The target is a DUF5615 domain-containing protein from Marinilabiliales.

Target sequence: MKFLADENLEYSIISFLRERDIDVIAVRDILKGVPDAEIINYAFQNNLIIITSDKDFGELTFRLRKPNHGIVLMRIAEDIPEEKADLLCKSLQKLGDKVMNKFVVVEKNSIRVRSIF

Starting binder: SDEVKEEAIEQLKEIVEDFMEENGVDPSDYELEYYAEINEFDGEPQAVVSLRRIGEEISVQINVPFDEETGELDVESGNVDEMLYDFMVDDR

Here is the predicted structure of the unmutated complex.
Amino acid sequence: MKFLADENLEYSIISFLRERDIDVIAVRDILKGVPDAEIINYAFQNNLIIITSDKDFGELTFRLRKPNHGIVLMRIAEDIPEEKADLLCKSLQKLGDKVMNKFVVVEKNSIRVRSIF
Amino acid sequence: SDEVKEEAIEQLKEIVEDFMEENGVDPSDYELEYYAEINEFDGEPQAVVSLRRIGEEISVQINVPFDEETGELDVESGNVDEMLYDFMVDDR
Repeated sequence: MKFLADENLEYSIISFLRERDIDVIAVRDILKGVPDAEIINYAFQNNLIIITSDKDFGELTFRLRKPNHGIVLMRIAEDIPEEKADLLCKSLQKLGDKVMNKFVVVEKNSIRVRSIF
Repeated sequence: SDEVKEEAIEQLKEIVEDFMEENGVDPSDYELEYYAEINEFDGEPQAVVSLRRIGEEISVQINVPFDEETGELDVESGNVDEMLYDFMVDDR
């Protein structure tokens, strides 16, 4: 299972995930400066699950019906990257491969999970 | 209307309760909360069950669209049975 981290995700969070054997590609390394619609299309074409803090991926998924393999939306209010990374990592570990083809909202004390299609 | 929301919630509650009985899931292992809300991303109504395994900090919310006029759940779009299995059975 492979993830694509949006430009808004701090690199320290990406590093934290990689240290725990979570396979993450950073958008800023391969798709710098592209619109969200192109990011979601790239993720679909490459079998990647998107990790983002941008709620516009919700509109792309549900209102605009853009194909994808899953979205993980971070709504973690903590300002400390290590704490955000820990919560994200715990959420991904709990979900495992169940994150595939789901729209997931990660909050401090809850995970909201929806089927995309 | 409130009557449509209550219909959707009751349908979801019955599905979850039937699932737990059929699969040998002990309801006392979970905290369950049911409600209706509007999906913030597309503006469509959905019924929700929030479930948290006792002793765990993370809860999972399963969202099922419903017909605004009838309250009928779109259980196929929500993949309710698959989601319940994944979280309540396969998560052990």

All structures and binding outcomes here are computed by a model, not measured.

The first mutant carries Q46N and Q61N. Binder Gln46 hydrogen-bonds to target Arg114, and binder Gln61 to target Arg112, while its backbone pairs with target Ile111 and Val113. Predicted affinity is about the same, so the starting binder remains the template. Asn46 keeps its bond, and Asn61 loses the Arg112 bond but preserves the pairing, suggesting that this side-chain bond is dispensable.

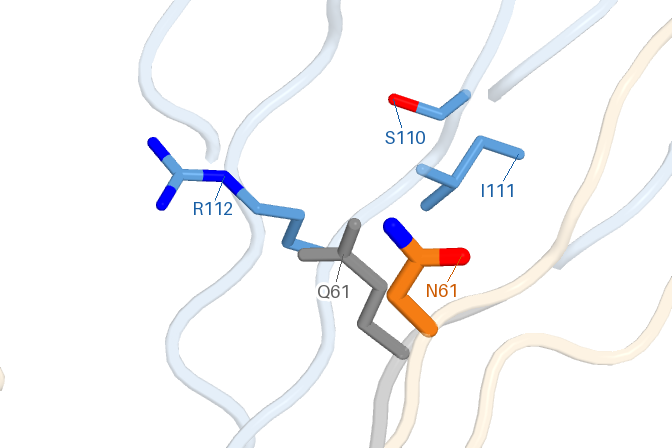
Q61N beside target Ser110, Ile111 and Arg112, with the old side chain gray, the new one orange and target residues blue. Only one of the repeated predictions is pictured each time, with dashes for its possible hydrogen bonds; the text follows the consensus of the predictions, so the two can differ.

Q61K alters the same glutamine, while M83I replaces a helix methionine lying against target Lys102, Val113 and Arg114. Computed binding hardly moves. Lys61 forms a salt bridge with target Glu107 but sits near the like-charged Arg112, and Ile83 reaches only Val113. These effects may cancel.

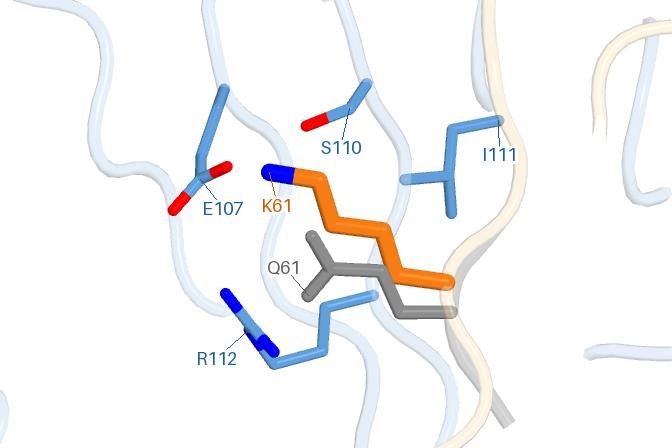
Q61K with target Glu107, Ser110, Ile111 and Arg112.

F41W enlarges a loop residue resting on target Gly58, Phe62, Leu73 and Phe103, and V60Q replaces a strand valine touching target Val113. This mutant ranks lower. Trp41 additionally reaches target Lys55 and Arg75, and Gln60 hydrogen-bonds to the Val113 backbone. The bulkier ring or the burial of a polar amide may cost more than these contacts return.

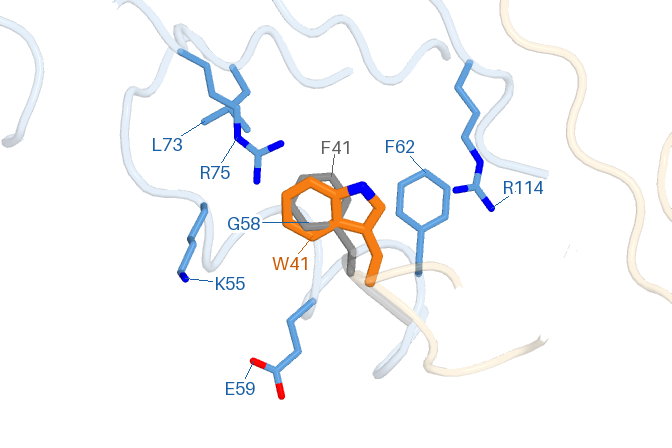
F41W among target Lys55, Gly58, Phe62, Leu73 and Arg75.

I58V trims a loop residue touching target Lys94 and Ile111, and Q61S shortens the glutamine bonded to target Arg112. The mutant ranks level with the template. Val58 lies against target Asn109, Ser110 and Ile111, while Ser61 retains the backbone pairing, which again appears to matter more than the side chain.

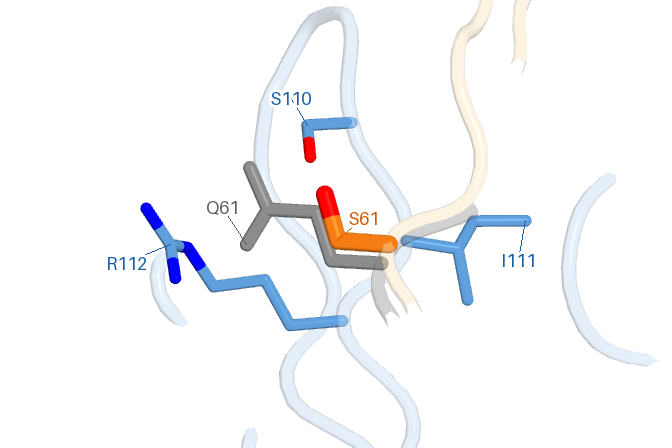
Q61S next to target Ser110, Ile111 and Arg112.

I58K puts a charge in place of that isoleucine, and I62V shortens a strand residue that only grazes target Val113. Together they are predicted to impair binding. Lys58 hydrogen-bonds to target Ser91 and touches Asn109 and Ile111, while Val62 stays marginal. A lysine may be poorly suited to this partly nonpolar spot near target Lys94.

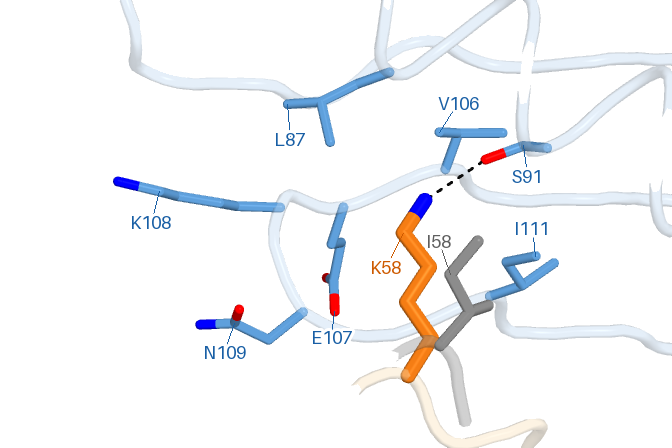
I58K near target Ser91, Asn109 and Ile111.

F87M and D90E change a helix residue and a loop residue, each in faint contact with target Lys98. Computed binding goes down. Met87 settles against target Leu95 and Lys98 and Glu90 remains peripheral, so the contacts do not explain the loss.

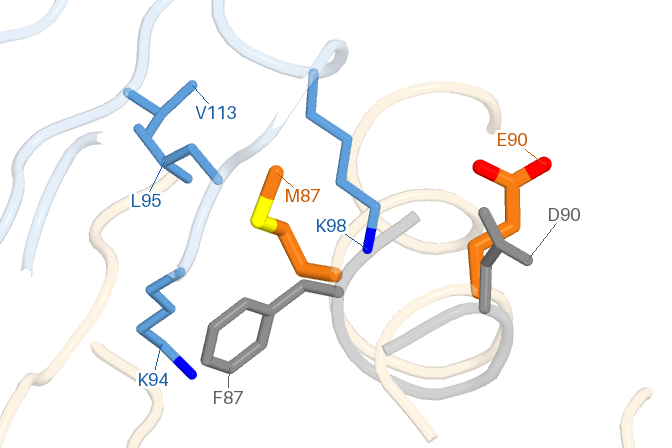
F87M and D90E with target Lys94, Leu95, Lys98 and Val113.

N39E replaces a strand asparagine hydrogen-bonded to target Arg114, and F41Q removes the ring from the patch around target Phe62. Predicted affinity is essentially unchanged. Binder Glu39 and Asp42 both form salt bridges with Arg114, perhaps offsetting the reduced packing of Gln41, which touches only target Gly58 and Phe103.

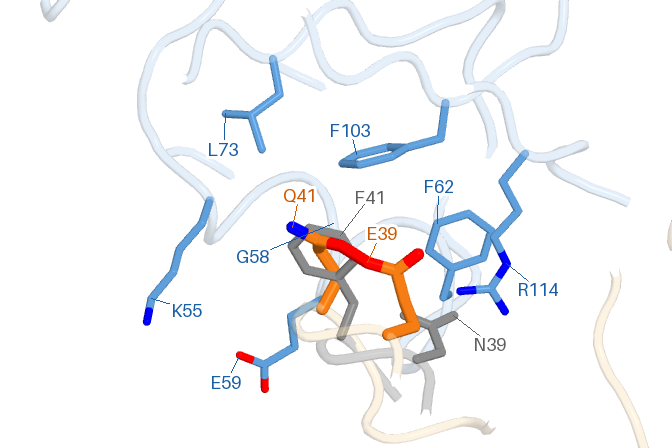
F41Q and N39E with target Gly58, Phe62, Phe103 and Arg114.

F41A removes the same ring, and S59T adds a methyl group to a strand residue whose backbone pairs with target Ile111. The result is a predicted gain, and this mutant becomes the template. Ala41 keeps only target Gly58 and Phe103, but Thr59 touches target Ser110, and the pairing extends at both ends: binder Thr59 to target Asn109, and binder Asn63 to target Val113. Threonine's preference for strands may help, though neither change is tested alone.

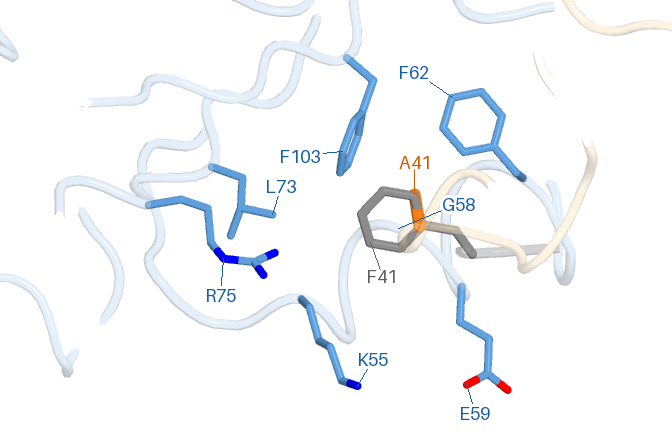
F41A facing target Gly58, Phe62, Leu73 and Phe103.

On this template, E56P removes a loop salt bridge to target Lys94, and I62W enlarges the residue grazing target Val113. Predicted affinity is far lower. Pro56 and Trp62 scarcely reach the target, the binder shifts, and its Glu37 loses a salt bridge to target Arg112. The lost charge, a stiffer loop or the bulky indole could each contribute.

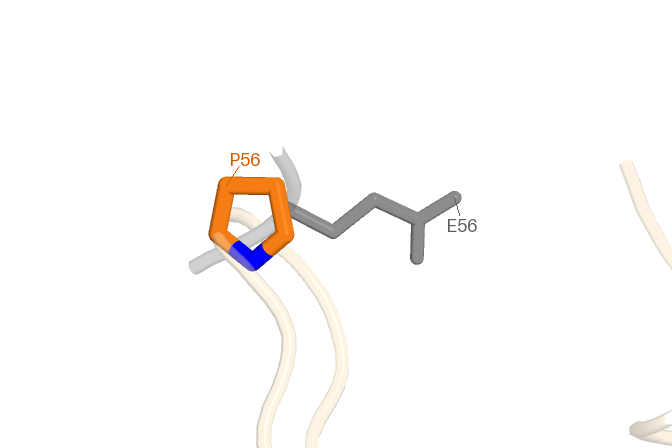
E56P, with the old binder laid onto the new pose and no target residue near enough to draw.

D86G and F87M alter helix neighbours: binder Asp86 contacts target Lys98 and forms a salt bridge with Lys102, while binder Phe87 now rests on target Leu95, Lys98 and Val113. The mutant ranks lower. Gly86 makes little contact, and Met87 lies against target Lys94 and Leu95. Glycine removes a charge pair and may loosen the helix, although F87M also appears in an earlier predicted loss.

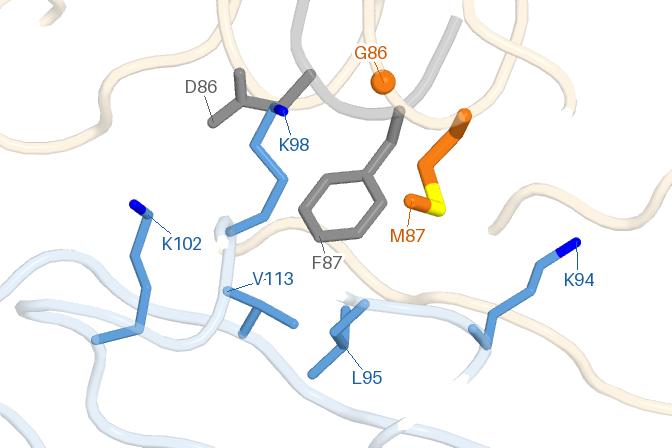
F87M and D86G beside target Lys94, Leu95, Lys98 and Lys102.

E57L and N79Y replace loop residues that lightly brush the target, the former at Lys90 and Asn109, the latter at Ser115. Computed binding drops. Leu57 pairs with the backbone of target Ile111 and Tyr79 meets target Phe117, but the binder moves and its Glu37 again parts from target Arg112. The strand seems to slip into a less favorable register.

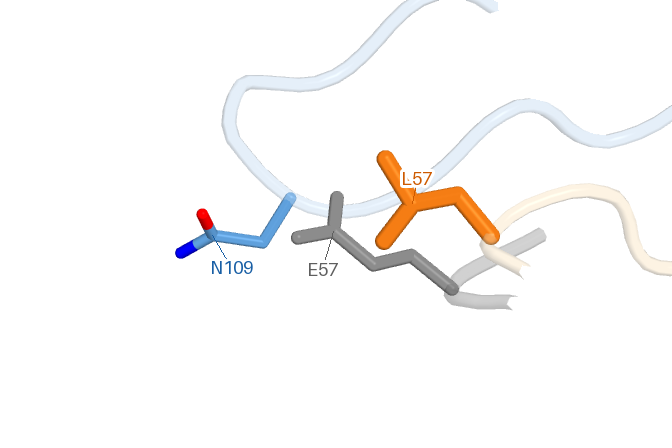
E57L near target Asn109, with the old binder laid onto the new pose.

Q46L and N63L replace amides on two binder strands. In the template, Gln46 lies against target Arg114 and Asn63 pairs with the backbone of target Val113. Predicted affinity is higher, and both changes are carried forward. Both leucines contact Arg114, and Leu63 also covers target Arg112 and Val113 while keeping the pairing. The arginines' long hydrocarbon stems probably offer a good surface for nonpolar side chains.

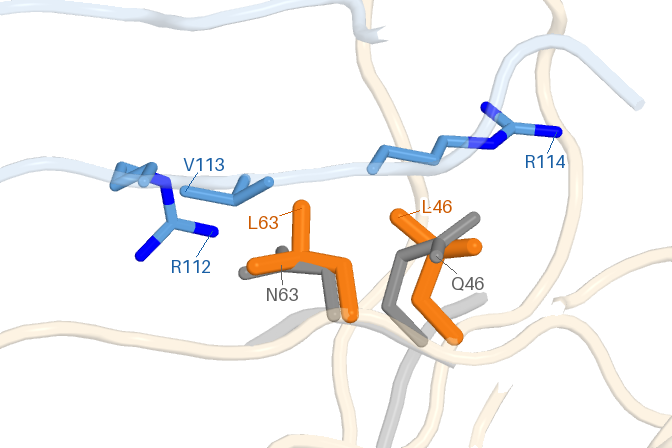
N63L and Q46L against target Arg112, Val113 and Arg114.

T59P replaces the threonine paired with target Asn109 and Ile111, and V89I alters a helix residue with no lasting target contact. The ranking stays about the same, and the template is kept. Pro59, lacking an amide hydrogen, loses the Asn109 bond but still pairs with Ile111 and touches target Ser110, which apparently suffices. Ile89 stays out of the interface.

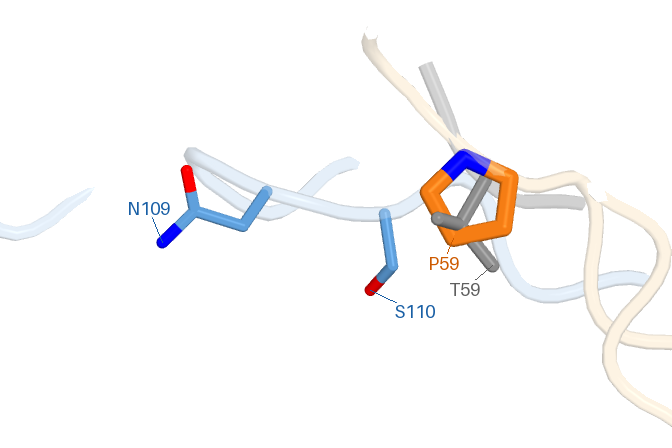
T59P beside target Asn109 and Ser110.

Another mutant combines L46F, E56D, I58V and D91E. Binder Leu46 touches target Arg114, both acids form salt bridges with target Lys94, and binder Ile58 contacts target Lys94, Ser110 and Ile111. The set is predicted to impair binding. Each new residue keeps those partners, but binder Glu40 and Asp42 lose their salt bridges to target Arg75 and Arg114. Possibly the larger Phe46 disturbs their loop.

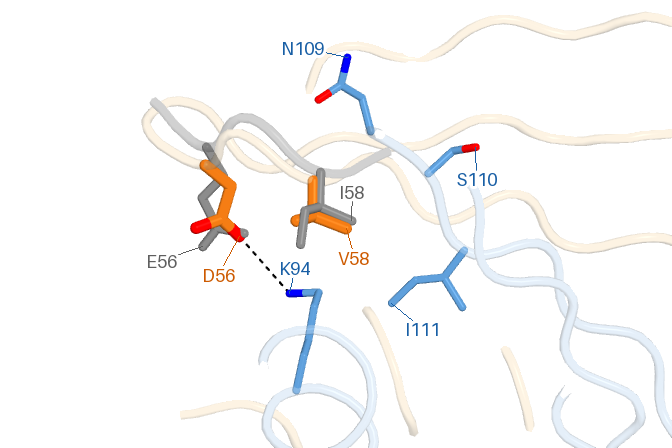
I58V and E56D with target Lys94, Asn109, Ser110 and Ile111.

E31D shortens a strand residue without steady target contact, and A41E replaces an alanine now touching only target Gly58. Computed binding holds level, so neither is kept. Glu41 adds a salt bridge to target Arg75, a backbone bond to Glu59 and packing against Leu73 and Phe103. The cost of partly burying its charge may offset these contacts.

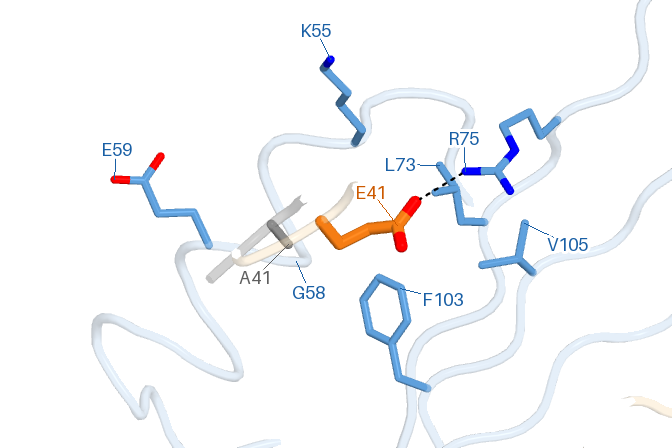
A41E among target Gly58, Glu59, Leu73, Arg75 and Phe103.

N39D and E44L come with two reversions, A41F and T59S. In the template, Asn39 skims target Phe62 and Arg114, Glu44 forms a salt bridge with that arginine, Ala41 touches target Gly58, and Thr59 pairs with target Asn109 and Ile111. The mutant ranks higher and becomes the template. Asp39 takes over the salt bridge that Leu44 cannot make, Phe41 covers target Lys55, Gly58, Phe62, Leu73 and Phe103, and Ser59 keeps the pairing. The predicted gain may come from combining aromatic packing with the extended strand, but no single change can be credited.

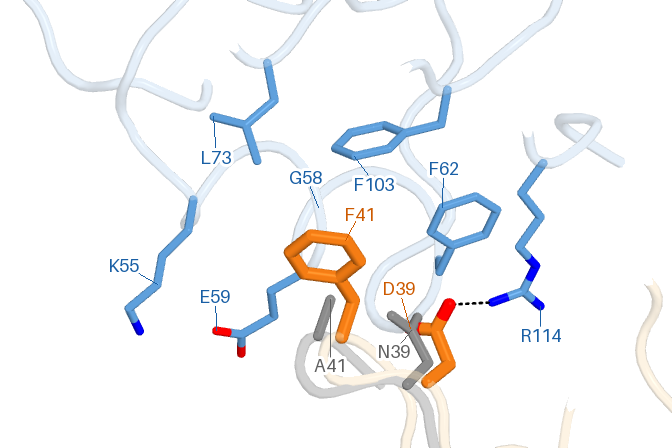
A41F and N39D with target Lys55, Gly58, Phe62, Leu73, Phe103 and Arg114.

This mutant is the best overall and ranks far higher than the starting binder, from which it differs by N39D, E44L, Q46L and N63L.

Final binder: SDEVKEEAIEQLKEIVEDFMEENGVDPSDYELEYYAEIDEFDGLPLAVVSLRRIGEEISVQILVPFDEETGELDVESGNVDEMLYDFMVDDR

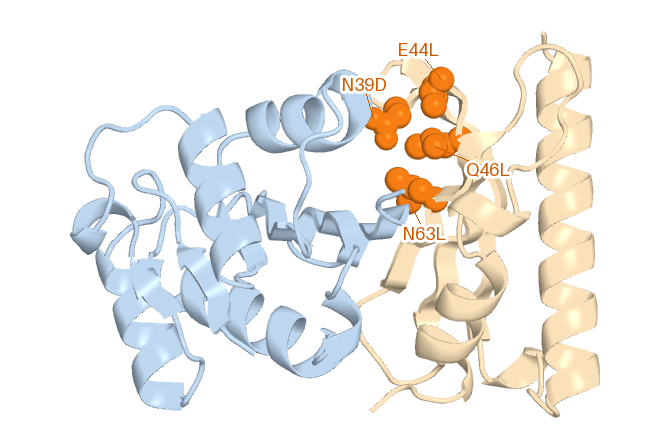
The final complex, with the target pale blue, the binder pale orange and side chains that differ from the start as orange spheres.

The predictions favor a binder strand whose positions 59, 61 and 63 pair with the backbone of target Asn109, Ile111 and Val113. Positions 59 and 61 tolerate varied side chains, while leucines at 46 and 63, tested together, suit the surface around target Arg112 and Arg114. The best design surrounds this strand with acids: binder Glu37 for target Arg112, Asp39 and Asp42 for target Arg114, Glu40 for target Arg75, and Glu56, Glu82, Asp86 and Asp91 for target Lys94, Lys98 and Lys102. Binder Ile58, Met83 and Phe87 supply nonpolar packing. Phe41 covers the patch around target Phe62, though smaller and polar residues are also accommodated there.

The predicted losses all come from combined changes, so the cautions are tentative. They argue against tryptophan at binder position 41 or 62, phenylalanine at 46, charged or polar residues at 58 and 60, removing Glu56, Asp86 or Phe87, and bulky replacements at 57 and 79 that may shift the strand pairing.